# Side-chain swaps in a minibinder against a DUF4376 protein

The target was a DUF4376 domain-containing protein from Pasteurellaceae, and the sequence used may represent a single domain of it.

Target sequence: MAIYYKDGFYNNAYGGFVPESAVEISEEKYVELLEGQANGKRIVTDKNGHPVLADPPQVSIEIQRAEIRTKINAKRDECVDGGAYVPLIDKWVDSDEKGRATLVEIKADFDLNGKDNTYTLICADNTAKTINYEEFKAVWDAVKTLKEQMFENAYMHKILLEQAEDPKDYDWSIGWSKTYKESLNAN

Starting minibinder, 65 residues: QKSEKKIKDIIQMFDVYLSLHPGYITKKEVLSFGVDDEFADKLLDYLEKNGGNFDIEEFAKIILQ

A model of the two together, with the target as the first chain:
Amino acid sequence: MAIYYKDGFYNNAYGGFVPESAVEISEEKYVELLEGQANGKRIVTDKNGHPVLADPPQVSIEIQRAEIRTKINAKRDECVDGGAYVPLIDKWVDSDEKGRATLVEIKADFDLNGKDNTYTLICADNTAKTINYEEFKAVWDAVKTLKEQMFENAYMHKILLEQAEDPKDYDWSIGWSKTYKESLNAN
Amino acid sequence: QKSEKKIKDIIQMFDVYLSLHPGYITKKEVLSFGVDDEFADKLLDYLEKNGGNFDIEEFAKIILQ
Repeated sequence: MAIYYKDGFYNNAYGGFVPESAVEISEEKYVELLEGQANGKRIVTDKNGHPVLADPPQVSIEIQRAEIRTKINAKRDECVDGGAYVPLIDKWVDSDEKGRATLVEIKADFDLNGKDNTYTLICADNTAKTINYEEFKAVWDAVKTLKEQMFENAYMHKILLEQAEDPKDYDWSIGWSKTYKESLNAN
Repeated sequence: QKSEKKIKDIIQMFDVYLSLHPGYITKKEVLSFGVDDEFADKLLDYLEKNGGNFDIEEFAKIILQ
């Protein structure tokens, strides 16, 4: 049985039409092509009109990269907003937008009213912790460093994503800080 | 194969980090990437012996042997 190809497979065993410029292929090649297609490949025409297997027409490489960059940015924001552990006080503190704004307010009050004051901070576990200026500096540094490190980690992943031959295979899981919620599951 | 690829991906991440922060990384920073103490010690020792220069393929051989 002869098998022909031109944008599809044909034979004339049952009186079927075969396009004039179709190329003949072997049964072995036909099976190879069908198996490739079943495994996610596409059949495309080479410059000589013969069918060959190719990767599916990808969502363009740049669209794939954009989707992964969006996921990287979402992970970055999850980590930035997910709490910071402060060893000096042995507490997790809120690191989201409200938490960061609160720290700016406390800093302003220290600047206006002096470093001898204390503040009651509501920690991530909803406990109150009275902190002095030295403890406040540790909280400030932890939250600031968390944000800086997560933005840098995201930036580094985006550089490597740009260099990856296959964006779908790029593993961007390294370098992310644990969130407060994740810390509860580990313990 | 998977383990080797993961190690090479990690090494590439440190290569990018060091290009952004020439000649400096602390053990705490290395560990923050989720690597173990042995990896961190080998990386820091390698950087010290090579004047801060970092060759991805050379260091990969050290880690993978």

The site on the target comprised a helical stretch from Gln149 to Leu160 and a loop from Tyr170 to Gly175, mixing hydrophobic, polar and acidic side chains. Every structure and binding outcome described here was computed rather than measured.

Each variant carried one swap in the binder and was compared with the baseline, the best design up to that point. The first baseline was the starting design, which could not be placed reliably on the target.

## 1. F33M

Predicted binding after F33M was worse than that of the baseline. The swap replaced a rigid aromatic ring in the binder's second helix with a flexible hydrophobic chain. Neither design had a dependable placement, so contacts could not explain the loss.

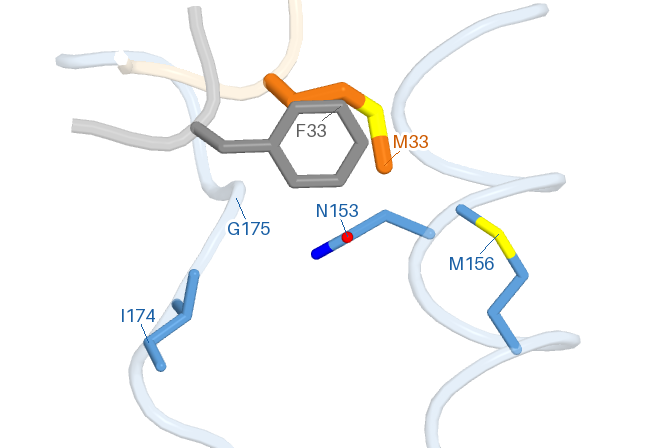
F33M with target Asn153, Met156, Ile174 and Gly175, showing the old side chain in gray, the new one in orange and target residues in blue. In every panel, a dashed line is a polar contact in that particular model; only those that persist from model to model count as bonds in the text.

## 2. H21N

Introduced into a binder loop, H21N compromised the predicted affinity. Asparagine can form hydrogen bonds, as histidine can, but is smaller and has no ring. The binding geometry was uncertain before and after, leaving the cause open.

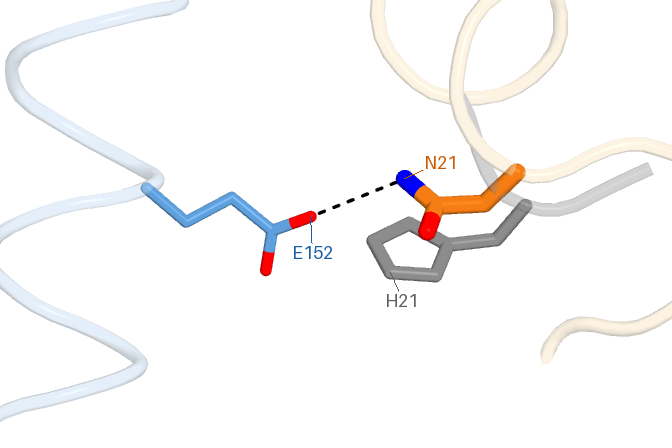
H21N shown with target Glu152.

## 3. F33Y

The F33Y variant was modelled to bind about as tightly as the baseline. Tyrosine kept the ring in the second helix and added a hydroxyl. Whereas Phe33 had no reliable contacts to inspect, Tyr33 rested against target Met156 and Gly175. With no clear gain, the binder kept Phe33.

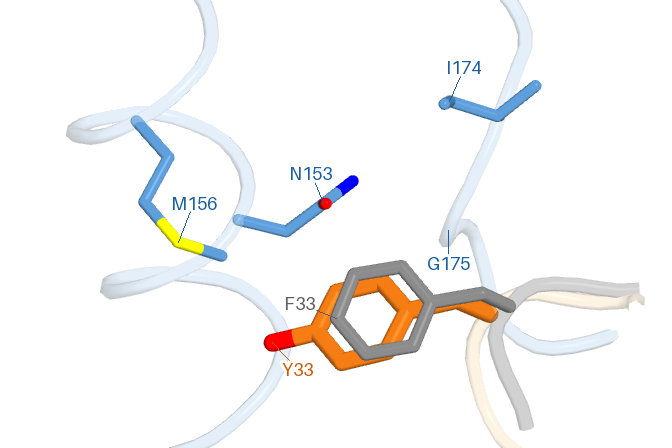
F33Y shown with target Asn153, Met156, Ile174 and Gly175.

## 4. F33S

For predicted binding, F33S was detrimental. Like the baseline, this variant with a small polar serine had no trustworthy placement. Since methionine and serine both fell short while tyrosine held level, binder position 33 appeared to prefer an aromatic ring.

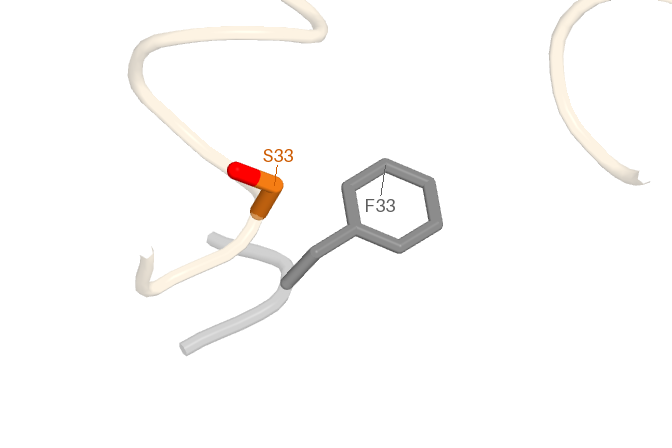
F33S, with the old binder laid onto the new pose and no target residue near enough to draw.

## 5. P22N

The bottom line on P22N was greatly improved predicted binding. The binder now had a well-defined placement, although Asn22, in a loop, made no consistent contact with the target. Proline restricts the backbone, so its removal may have let the loop adopt a more suitable shape. P22N became the baseline.

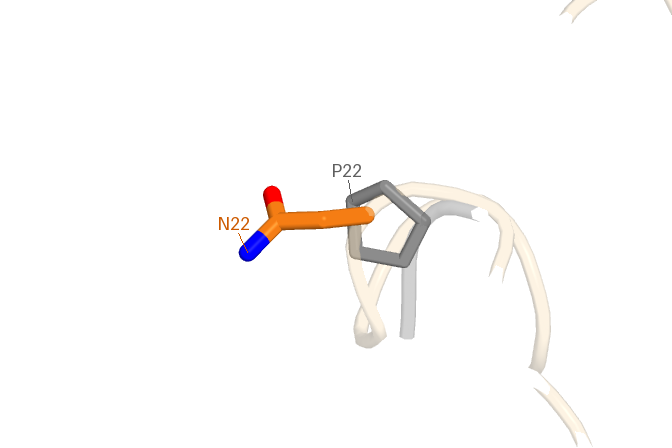
P22N, with no target residue near enough to draw.

## 6. S32K

Computed binding after S32K was on par with that of the baseline. Ser32, in the binder's second helix, had only grazed target Gln149 and Gly175. The longer lysine formed a hydrogen bond to Gln149, but binder Tyr17 lost its packing against target Glu152. These changes may have cancelled out, and Ser32 stayed.

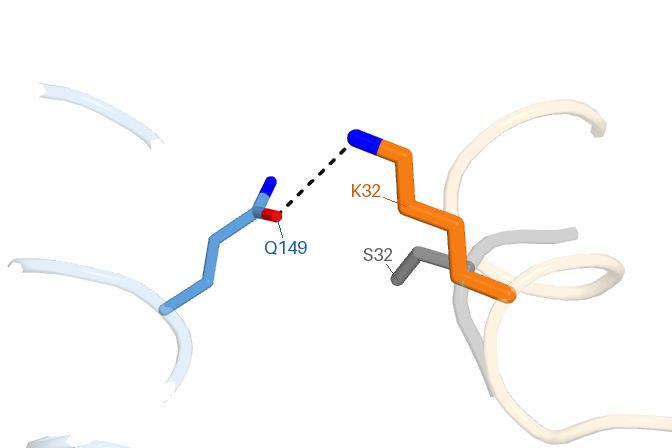
S32K shown with target Gln149.

## 7. K2L

Placed in the loop at the binder's N terminus, K2L improved the predicted affinity. Neither the charged lysine nor the hydrophobic leucine engaged the target consistently, so contacts did not account for the gain. The baseline became K2L/P22N.

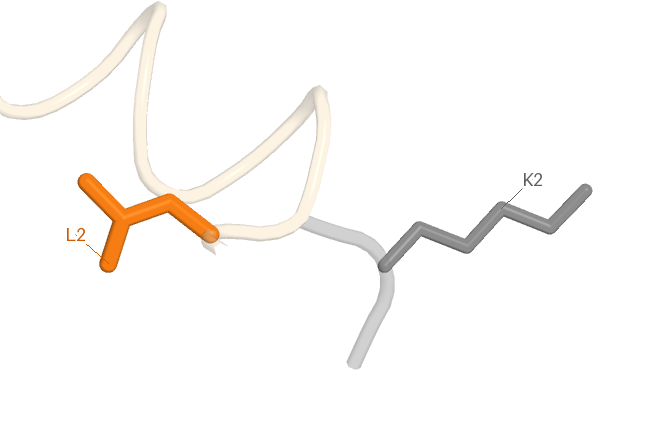
K2L, with the old binder laid onto the new pose and no target residue near enough to draw.

## 8. H21N

Made on the K2L/P22N baseline, the H21N variant was predicted to bind far less tightly. His21 in the binder loop had both hydrogen-bonded to target Glu152 and lain against it. With asparagine, the binder could no longer be placed reliably. The shorter amide probably lacked the reach and flat surface of the ring.

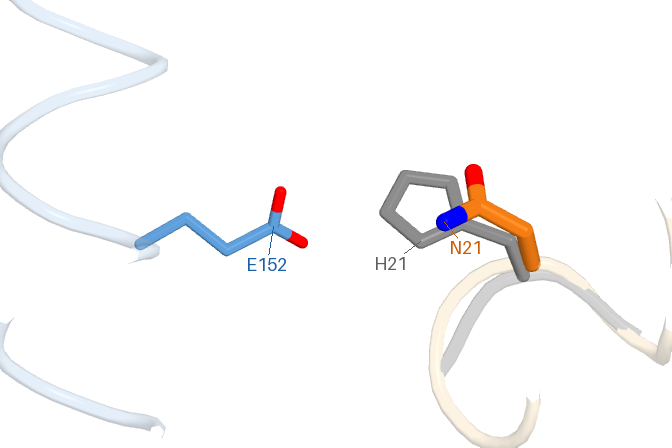
H21N with target Glu152, the variant laid onto the earlier design's pose.

## 9. Q12F

For modelled binding, Q12F was strongly detrimental. Gln12, in the binder's first helix, had leaned on target Leu160, and the swap left the whole placement uncertain. A hydrophobic neighbor does not guarantee room for a ring, and phenylalanine may have been too bulky here.

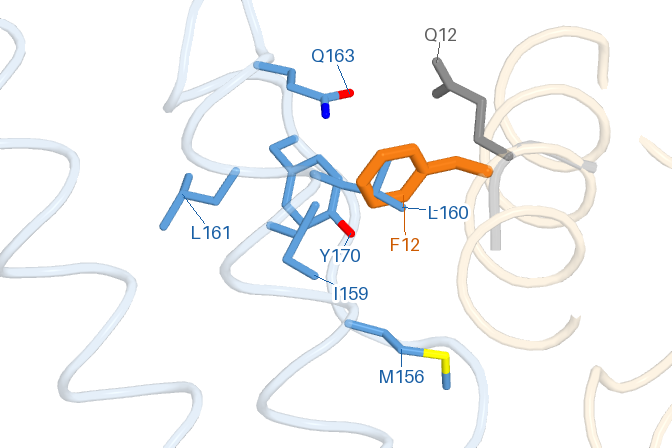
Q12F with target Met156, Ile159, Leu160, Leu161, Gln163 and Tyr170, the variant laid onto the earlier design's pose.

## 10. E29R

The verdict on E29R was much better predicted binding. Glu29, in the binder's second helix, had made no lasting contact with the target. Arg29 lay against target Gln149 and formed a salt bridge with target Glu152. A long, positive side chain plausibly suited this acidic spot better than a negative one. The baseline became K2L/P22N/E29R.

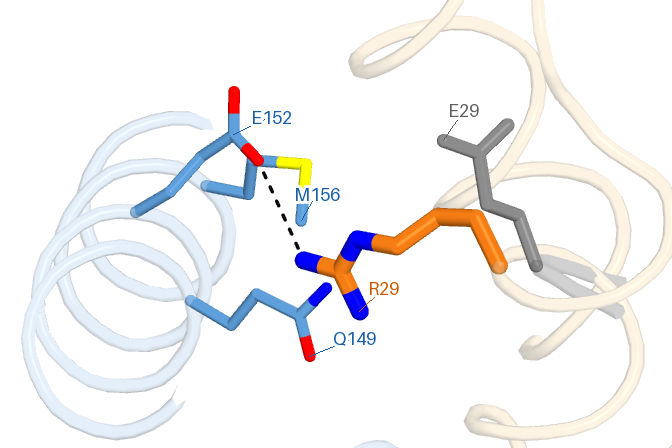
E29R shown with target Gln149, Glu152 and Met156.

## 11. K8Y

Binding after K8Y was expected to roughly match that of the baseline. Although position 8 lay in the binder's first helix, neither lysine nor tyrosine kept in touch with the target, which probably explained the tolerance. Lys8 was retained.

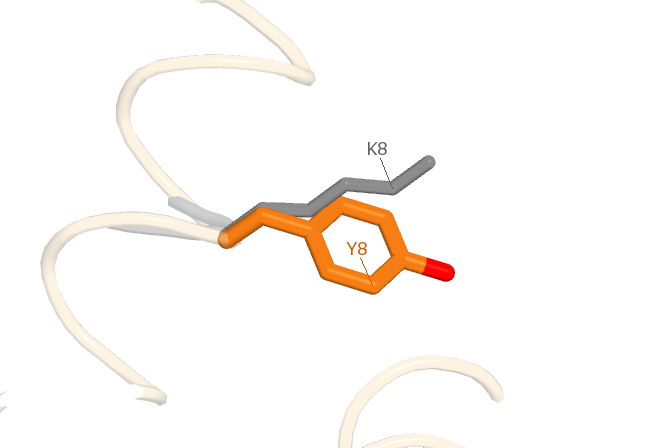
K8Y, with no target residue near enough to draw.

## 12. M13S

Introduced into the binder's first helix, M13S severely compromised the computed affinity. Met13 had nestled among target Met156, His157, Leu160 and Ile174, bridging the helix and loop of the site. With serine, no dependable placement remained. So small and polar a residue probably left this largely hydrophobic patch unfilled.

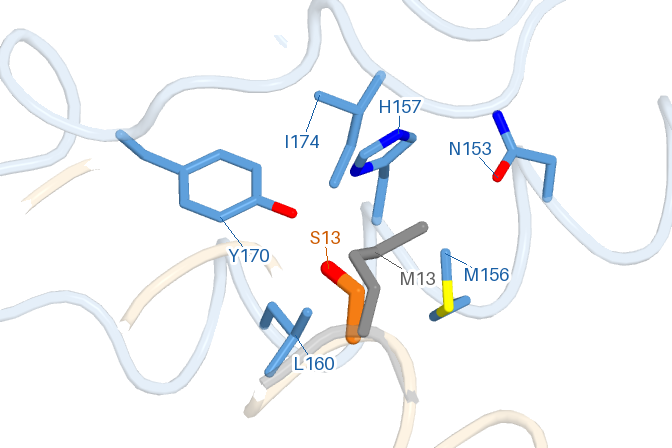
M13S shown with target Asn153, Met156, His157, Leu160, Tyr170 and Ile174.

## 13. H21R

The H21R variant was predicted to bind less tightly than the baseline. Arginine in the binder loop made a salt bridge with target Glu152, replacing histidine's hydrogen bond and packing. Together with the asparagine results, this suggested that the fit of the histidine ring mattered more than polarity or charge alone.

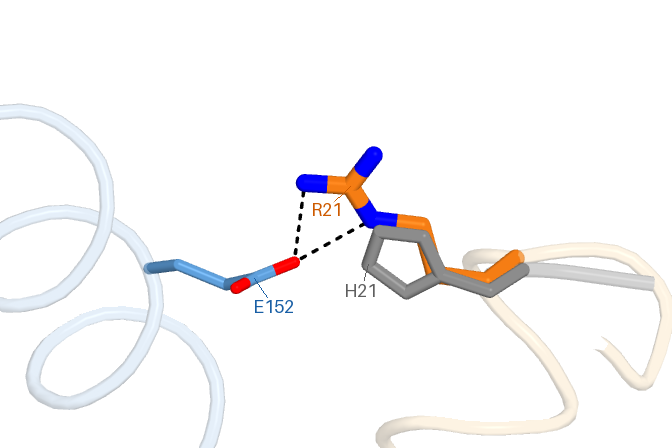
H21R shown with target Glu152.

## 14. K6D

For predicted binding, K6D was harmful. Lys6, in the binder's first helix, had formed a salt bridge with Asp171, hydrogen-bonded to Ser173 and rested on Ile174, all in the target loop. Aspartate gave up these contacts and put a negative charge near Asp171, probably adding repulsion.

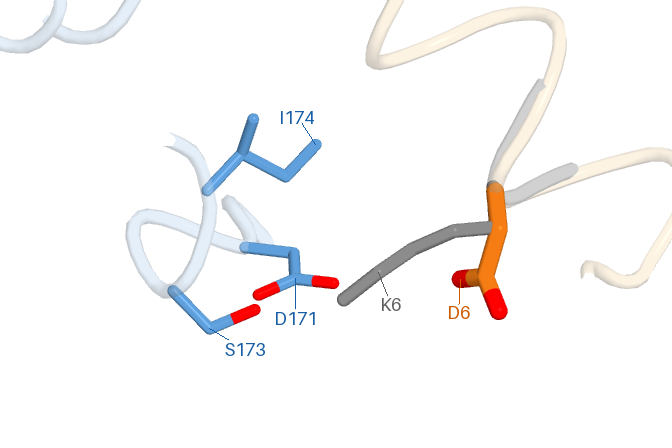
K6D shown with target Asp171, Ser173 and Ile174.

## 15. R29Q

The upshot of R29Q was poorer modelled binding. Glutamine in the second helix hydrogen-bonded to target Gln149, where arginine had packed, and binder Phe33 gained a contact with target Ile174. However, the salt bridge to target Glu152 was gone. With both glutamate and glutamine trailing arginine, positive charge seemed valuable here, and Arg29 stayed.

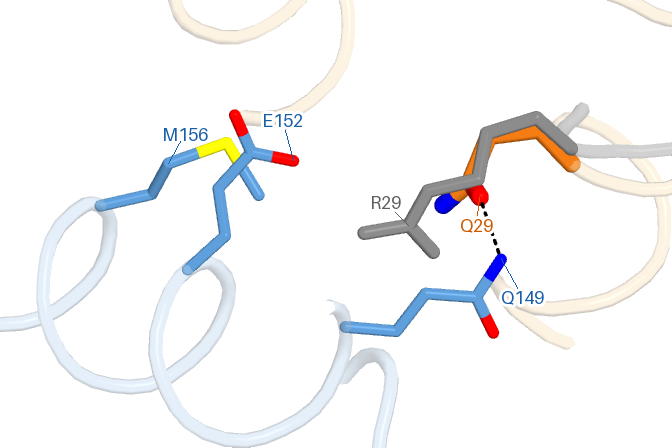
R29Q shown with target Gln149, Glu152 and Met156.

## The overall best design and what the target wanted

The best design was K2L/P22N/E29R, with a confidently modelled interface and far better predicted binding than the start.

Final sequence: QLSEKKIKDIIQMFDVYLSLHNGYITKKRVLSFGVDDEFADKLLDYLEKNGGNFDIEEFAKIILQ

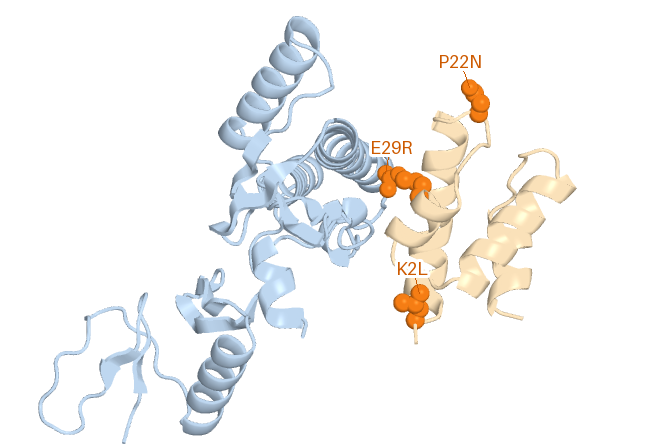
The whole final complex, with the target in pale blue, the binder in pale orange and the K2L/P22N/E29R side chains as orange spheres.

The predictions favored a hydrophobic center, with binder Met13 set among target Met156, His157, Leu160 and Ile174. Binder Gln12 lay against target Leu160, and Phe33, where an aromatic ring fared best, against target Met156. Binder Ile10, Val16, Tyr17 and Leu20 extended the packing but were never varied.

Around this center, the predictions favored partners for the target's acids: a positive Lys6 for Asp171, and both a positive Arg29 and the hydrogen-bonding ring of His21 for Glu152. Binder Asp9 remained close to the like-charged target Asp171, with untested consequences. In the binder's loops, Asn22 and Leu2 were preferred despite lacking consistent target contacts.

The predictions argued against a small polar residue at binder position 13, a bulky ring at 12, loss of the ring at 21 or 33, proline at 22, and giving up the positive charge at 6 or 29.